Side-chain edits in a minibinder against an ArsR family regulator

The target was an ArsR family transcriptional regulator from Cryobacterium.

Target sequence: MARDDNLMMKHAPDRVALFQELFSAPSRVLVLRALLRKPLSYAELFDVIGDTMSRPAVHAALIDLRGMGYIEDDAPDGVVRRPQGTKFTARRDLVTRDFGQVLEFVLG

Starting binder sequence: SEEERQASLAYAINITAAFAALYGYPYTDEERRVYADAHRRVANGEPLTQRHVDVILEVAEKLMQ

This is the structural model for those sequences.
Amino acid sequence: MARDDNLMMKHAPDRVALFQELFSAPSRVLVLRALLRKPLSYAELFDVIGDTMSRPAVHAALIDLRGMGYIEDDAPDGVVRRPQGTKFTARRDLVTRDFGQVLEFVLG
Amino acid sequence: SEEERQASLAYAINITAAFAALYGYPYTDEERRVYADAHRRVANGEPLTQRHVDVILEVAEKLMQ
Repeated sequence: MARDDNLMMKHAPDRVALFQELFSAPSRVLVLRALLRKPLSYAELFDVIGDTMSRPAVHAALIDLRGMGYIEDDAPDGVVRRPQGTKFTARRDLVTRDFGQVLEFVLG
Repeated sequence: SEEERQASLAYAINITAAFAALYGYPYTDEERRVYADAHRRVANGEPLTQRHVDVILEVAEKLMQ
């Protein structure tokens, strides 16, 4: 996987660097891929990928992906804890847009 | 330079392959052959061709629809 210290990435725009960072951890890729197929709750997500990831790893990946903007959830705005059964949805539009920006950066 | 262009093409192939894998992109047999050859050339330090570029961009366009 490409890394942040890749020469190409050291000079990349912020969104290009963030998209590359997505692929630096297999856990983020697995979680995002599952959510790109359909919205899932935490429990449903773990049912799909729990053979390959621990519960803490899934939770950390969800936090990371949300912080990157690549997923959203259906919890009410401003809540401290998400209710049980909260659904997570991948932002396909943002993932696709950022991929296009990476290609434009690389291919000029 | 051509060296910089080849490095950019190698990166584009890798990132497009990663993006395709993320979405479960159903490569055609021809796309598979071109990507396999591209990865082999990169591993061997051999230059990528215009055919590789054309296929990468075609796959990228399909992924972005």

None of these binders was made or tested, so every structure and binding outcome here is a computed prediction.

Trial 1. The starting binder, as the first template, received leucine 22 to valine in helix 1 and methionine 64 to isoleucine in helix 3. The leucine had nestled among target Phe23, Leu32, Arg33 and Leu36, and the methionine against target Thr96, Phe99 and Gly100. This binder was predicted to bind more weakly than the template. It could not be placed reliably, but the shorter, beta-branched side chains may have lacked reach.

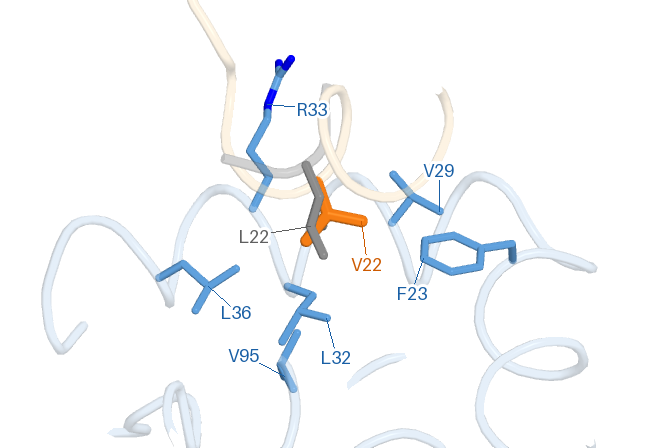
Leucine 22 to valine near target Phe23, Leu32 and Leu36, with the old side chain gray, the new one orange and target residues blue. Only one of the repeated predictions is pictured each time, with dashes for its possible hydrogen bonds; some don't hold up in repeat predictions, and the text doesn't count them.

Trial 2. Helix 1 received serine 8 to alanine, phenylalanine 19 to alanine and alanine 21 to phenylalanine. The serine had hydrogen-bonded to the backbone of target Val106, the phenylalanine had met target Phe19, Val95, Thr96 and Phe99, and the alanine had grazed target Arg33. Compared with the template, this binder showed a large gain in predicted affinity and replaced it. Binder Phe21 lay across target Val29, Leu30 and Arg33, its backbone hydrogen-bonding to that arginine, while Ala19 kept target Phe99 and Ala8 made only glancing contact. The newly covered hydrophobic patch probably helped, though this trial could not separate the edits.

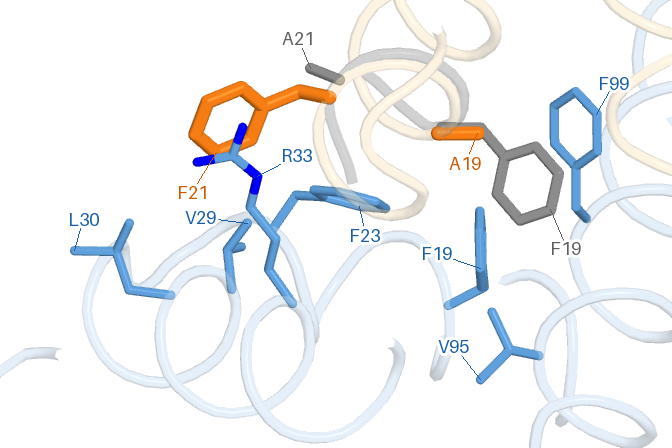
Phenylalanine 19 to alanine and alanine 21 to phenylalanine, with target Val29, Leu30, Arg33 and Phe99.

Trial 3. The edits were tyrosine 11 to methionine in helix 1 and glycine 24 to tyrosine in the following loop. Binder Tyr11 had hydrogen-bonded to target Gln20 and touched Val106, while the glycine had skimmed target Arg33. With these edits, predicted affinity held about steady, and the template stayed. The methionine traded target Gln20 for Asp5 and Met8, and the new tyrosine reached target Arg37 and hydrogen-bonded to the Arg33 backbone. Gains and losses may have cancelled.

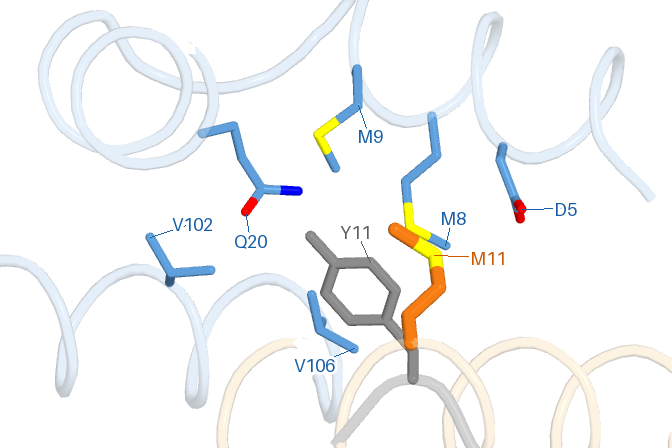
Tyrosine 11 to methionine, with target Asp5, Met8, Gln20 and Val106.

Trial 4. This trial combined phenylalanine 21 to tyrosine, tyrosine 23 to glutamate and alanine 60 to arginine. The phenylalanine had covered the patch around target Val29, and the tyrosine had met target Leu36, Arg92 and Val95 while hydrogen-bonding to Thr96. The alanine, in helix 3, had touched target Phe99. In short, the prediction was far worse. No dependable pose emerged, perhaps because charged groups are costly to strip of water against a largely nonpolar surface.

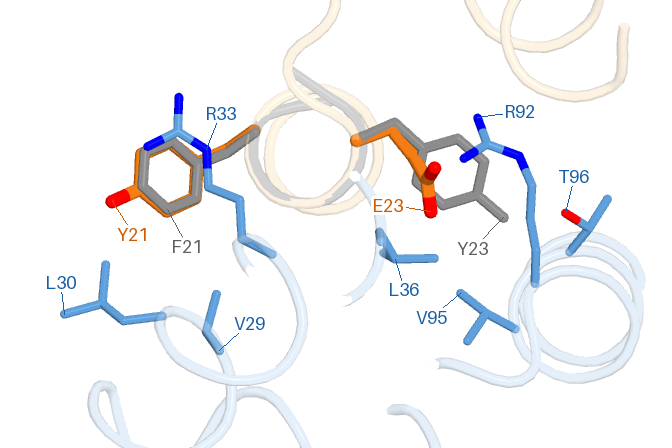
Phenylalanine 21 to tyrosine and tyrosine 23 to glutamate, laid onto the template's pose near target Val29, Arg33 and Thr96.

Trial 5. Phenylalanine 21 to valine and leucine 22 to valine shortened neighbors that had both rested on the target helix bearing Val29 and Arg33. What these edits did to predicted binding was weaken it greatly. Binder Val21 hardly reached that helix, Val22 kept only target Phe23 and Leu32, and binder Tyr23 lost target Leu36. Valine, though hydrophobic, was probably too short to fill the space.

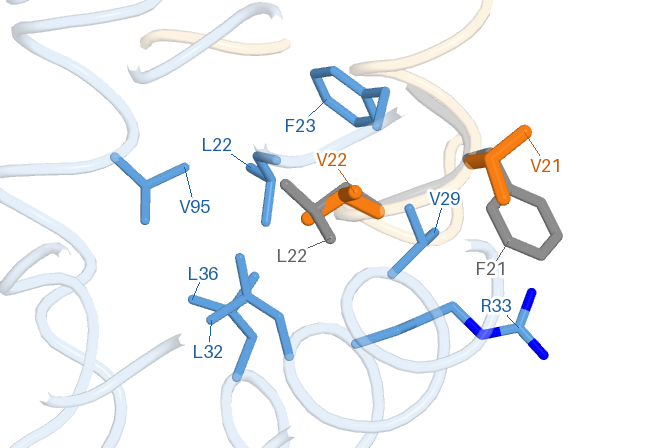
Phenylalanine 21 to valine and leucine 22 to valine, with target Phe23, Val29, Leu32 and Arg33.

Trial 6. Next came alanine 18 to glycine, alanine 19 to aspartate and tyrosine 23 to serine. The alanines had touched target Phe23 and Phe99 respectively, and the tyrosine had occupied the site between target Leu36 and Thr96. This binder was predicted to bind far more weakly than the template. Its placement was uncertain, but lost nonpolar surface, a buried charge and the helix-loosening effect of glycine were all plausible causes.

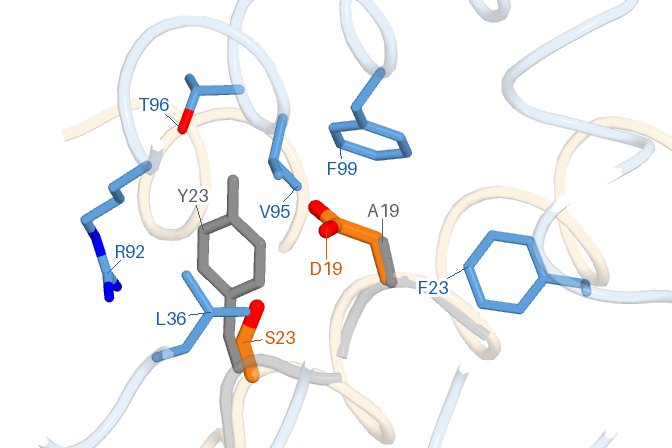
Alanine 19 to aspartate and tyrosine 23 to serine, laid onto the template's pose near target Leu36, Thr96 and Phe99.

Trial 7. The edits were alanine 18 to phenylalanine, phenylalanine 21 to glutamine and tyrosine 23 to glutamine. The old residues had sat against target Phe23, the Val29 patch and the Leu36 site respectively. Relative to the template, this binder showed a large loss of predicted affinity. It found no convincing pose. The added ring may have crowded target Phe23, while the polar amides may have suited their hydrophobic surroundings poorly.

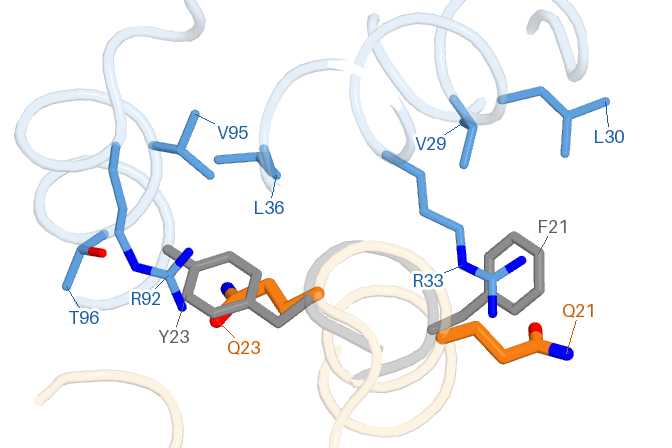
Phenylalanine 21 to glutamine and tyrosine 23 to glutamine, laid onto the template's pose near target Val29, Leu36 and Val95.

Trial 8. Leucine 22 to glutamate came with alanine 60 to glycine. The leucine had filled a pocket of target Phe23, Val29, Leu32, Arg33 and Leu36, and the alanine had met target Phe99. Through these edits, predicted affinity fell steeply. The complex could not be modelled with confidence. A carboxylate was probably unwelcome in so oily a pocket, even beside an arginine, and glycine may have loosened helix 3.

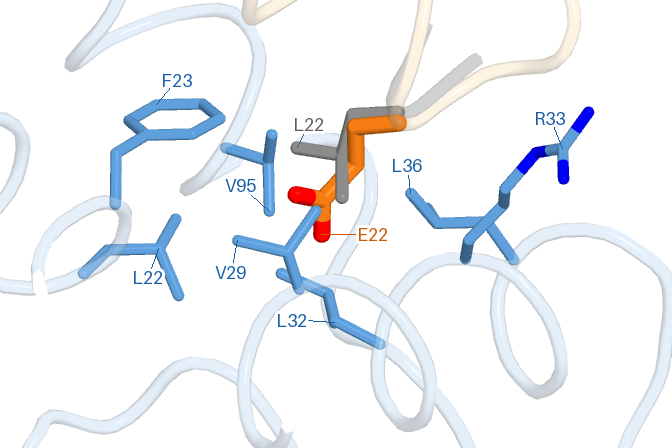
Leucine 22 to glutamate, laid onto the template's pose among target Phe23, Leu32, Arg33 and Leu36.

Trial 9. Phenylalanine 21 to alanine, made alone, removed the ring that had covered target Val29, Leu30 and Arg33. In a word, the prediction was worse. The alanine only brushed target Arg33, and the backbone hydrogen bond disappeared. By reversing a single edit from trial 2, this trial showed that binder Phe21 contributed in its own right, probably by burying nonpolar surface.

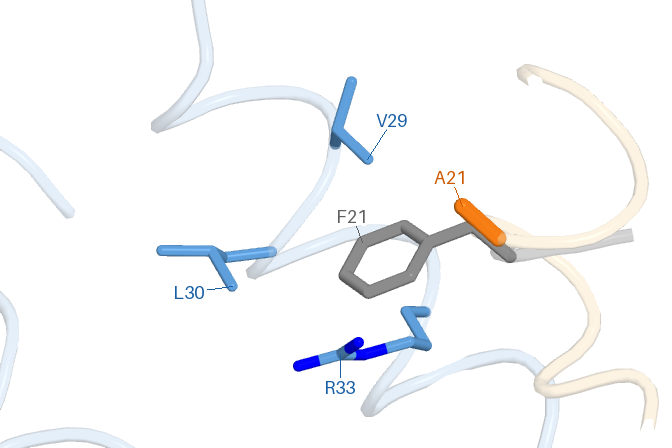
Phenylalanine 21 to alanine, with target Val29, Leu30 and Arg33.

Trial 10. Alanine 18 to valine and alanine 60 to isoleucine enlarged residues that had touched target Phe23 and Phe99 respectively. Their effect on predicted binding was to weaken it sharply. The valine still met target Phe23, whereas the isoleucine exchanged target Phe99 for Leu103. Alanine may have let the helices approach more closely, and beta-branched residues also favor helices less.

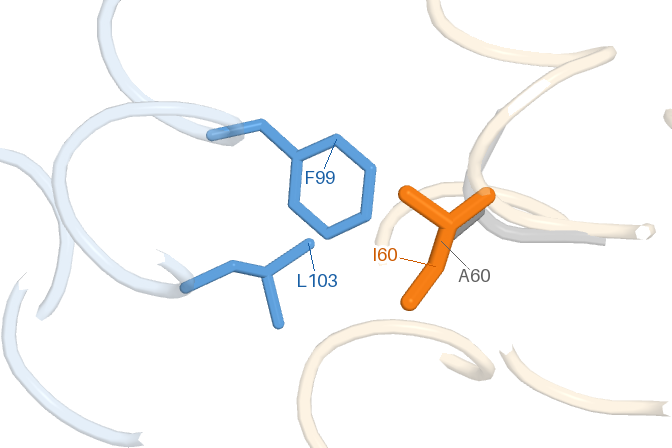
Alanine 60 to isoleucine, with target Phe99 and Leu103.

Trial 11. Tyrosine 23 to leucine altered the end of helix 1, where the tyrosine had touched target Leu36, Arg92 and Val95 and hydrogen-bonded to Thr96. This binder was predicted to bind more strongly and became the template. The leucine kept those neighbors without the hydrogen bonds, although binder Met64 lost target Thr96. A buried hydrogen bond must repay the bonds to water it replaces, so a compact nonpolar side chain may have been the better bargain.

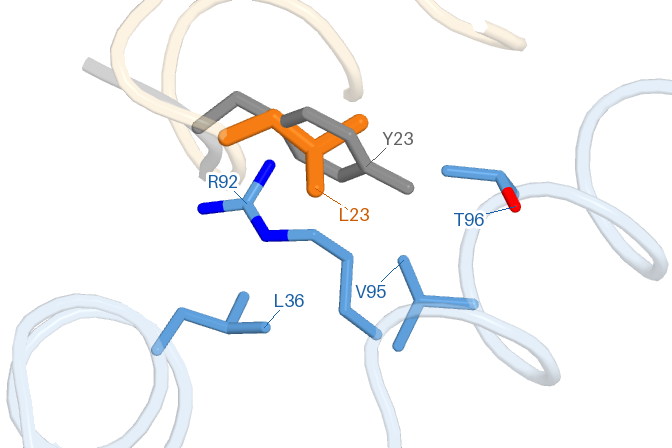
Tyrosine 23 to leucine, with target Leu36, Arg92, Val95 and Thr96.

Trial 12. Threonine 16 to leucine changed a helix 1 residue that had leaned on target Phe99. Compared with the template, this binder showed a large loss of predicted affinity. The leucine still touched target Phe99, and binder Ala8 settled against target Val106, so the contacts did not explain the result. Space for a longer side chain may have been limited.

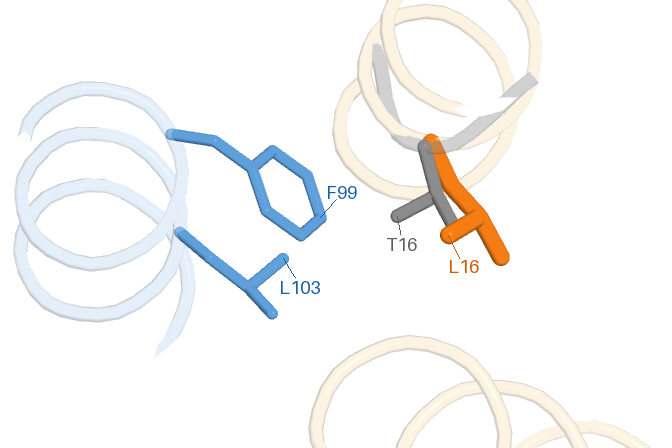
Threonine 16 to leucine, with target Phe99 and Leu103.

Trial 13. This trial joined threonine 16 to methionine, alanine 18 to leucine and methionine 64 to valine. The threonine had touched target Phe99, the alanine target Phe23, and the methionine target Phe99 and Gly100. With the binder so modified, predicted affinity dropped greatly. Binder Met16 added target Leu103, Leu18 kept its partner, and Val64 lost target Gly100. Extra bulk at 16 and 18 was again a suspect, though no edit was isolated.

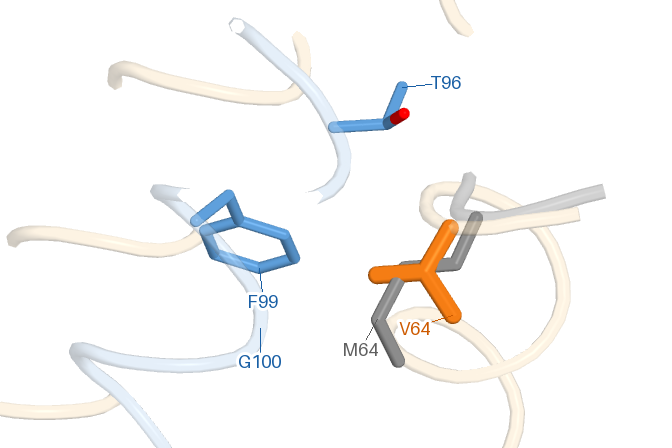
Methionine 64 to valine, with target Thr96, Phe99 and Gly100.

Trial 14. The edits were alanine 8 to phenylalanine, alanine 19 to tyrosine and leucine 22 to aspartate. Binder Ala8 had grazed target Val106 and Leu107, Ala19 had met target Phe99, and the leucine had filled the pocket by target Leu32. Put briefly, the prediction was much worse. No trustworthy pose resulted. Charge in the pocket was a likely cause, as in trial 8, and the new rings may have added crowding.

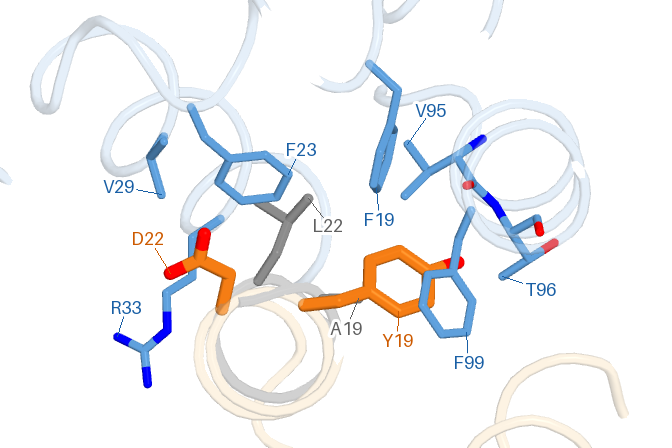
Alanine 19 to tyrosine and leucine 22 to aspartate, laid onto the template's pose near target Phe23, Arg33 and Phe99.

Trial 15. Leucine 22 to phenylalanine put a ring where the leucine had met target Phe23, Val29, Leu32, Arg33 and Leu36. What this did to predicted binding was weaken it severely. The ring reached the target's own Leu22 but left Arg33. Binder Phe21 also lost its backbone hydrogen bond, and binder Leu23 lost target Val95 and Thr96, suggesting that an overfilled pocket had displaced the neighbors.

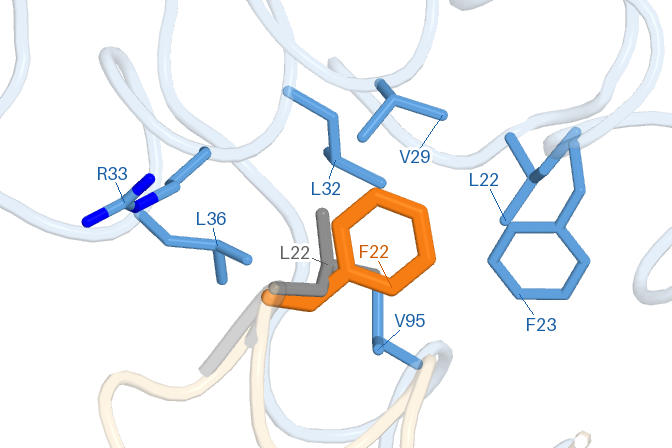
Leucine 22 to phenylalanine, with target Leu22, Phe23, Val29, Leu32 and Leu36.

Trial 16. Proline 26 to glutamate in a loop and tyrosine 35 to phenylalanine in helix 2 changed residues that had made no lasting contact with the target. This binder was predicted to bind more strongly and became the template. Neither new residue engaged the target steadily, so contacts offered no explanation. An effect on the binder's fold or overall charge was possible, and neither edit could be credited alone.

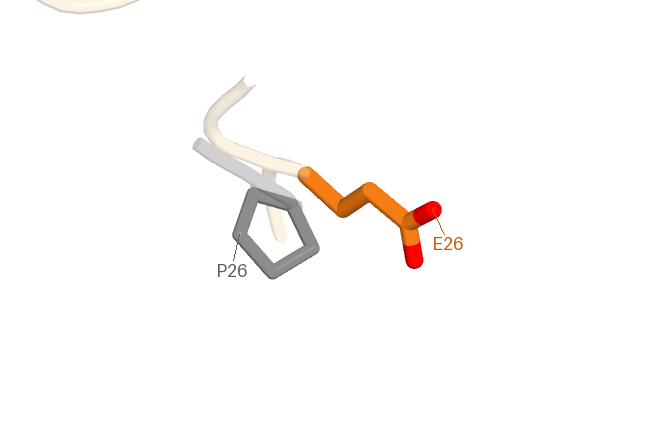
Proline 26 to glutamate, with no target residue near enough to draw.

Trial 17. Phenylalanine 21 to glutamine accompanied alanine 60 to isoleucine. The ring had covered target Val29, Leu30 and Arg33, and the alanine had touched target Phe99. Against the template, this binder showed a loss of predicted affinity. The glutamine merely skimmed target Arg33, while the isoleucine met target Phe99 and Leu103. As in trial 9, uncovering the hydrophobic patch probably contributed.

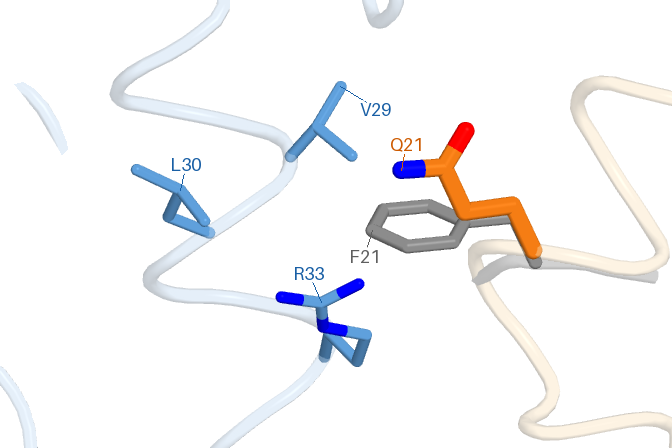
Phenylalanine 21 to glutamine, with target Val29, Leu30 and Arg33.

The best design was the template from trial 16, which had a confidently modelled interface and was predicted to bind far more strongly than the start. It carried serine 8 to alanine, phenylalanine 19 to alanine, alanine 21 to phenylalanine, tyrosine 23 to leucine, proline 26 to glutamate and tyrosine 35 to phenylalanine.

Final binder sequence: SEEERQAALAYAINITAAAAFLLGYEYTDEERRVFADAHRRVANGEPLTQRHVDVILEVAEKLMQ

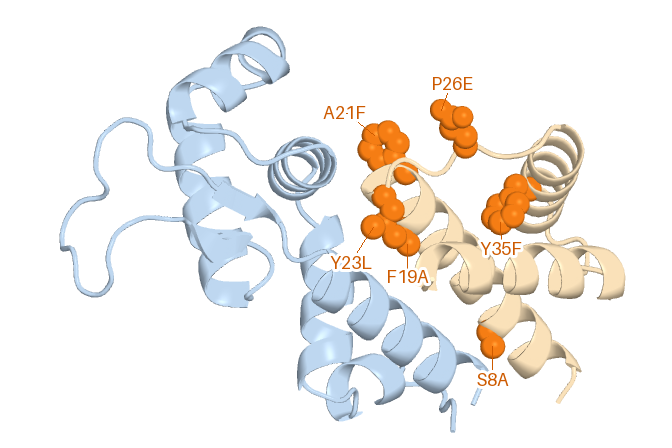
The whole final complex, with the target pale blue, the binder pale orange and side chains that differ from the start as orange spheres.

The predictions favored a closely fitted hydrophobic cluster at the end of binder helix 1. Position 21 suited phenylalanine, lying over target Val29, Leu30 and Arg33. Position 22 suited leucine, in the pocket lined by target Phe23, Leu32 and Leu36, and position 23 preferred leucine to tyrosine beside target Val95 and Thr96. Single edits supported each of these choices.

Elsewhere, the favored designs kept small side chains facing the target's rings, with binder Ala18 against target Phe23, and binder Thr16, Ala19 and Ala60 against target Phe99. Of these, only position 16 was edited alone. Binder Leu63 and Met64 also met target Phe99, while Tyr11 hydrogen-bonded to target Gln20, Ala12 touched target Leu107, and Ile15 lay among target Phe19, Phe23 and Val102.

The predictions disfavored losing the ring at 21, adding one at 22 and lengthening the side chain at 16. On the weaker evidence of combined edits, they also argued against bulk at 18 and 60, valine at 22, and charged or small polar side chains within the hydrophobic face.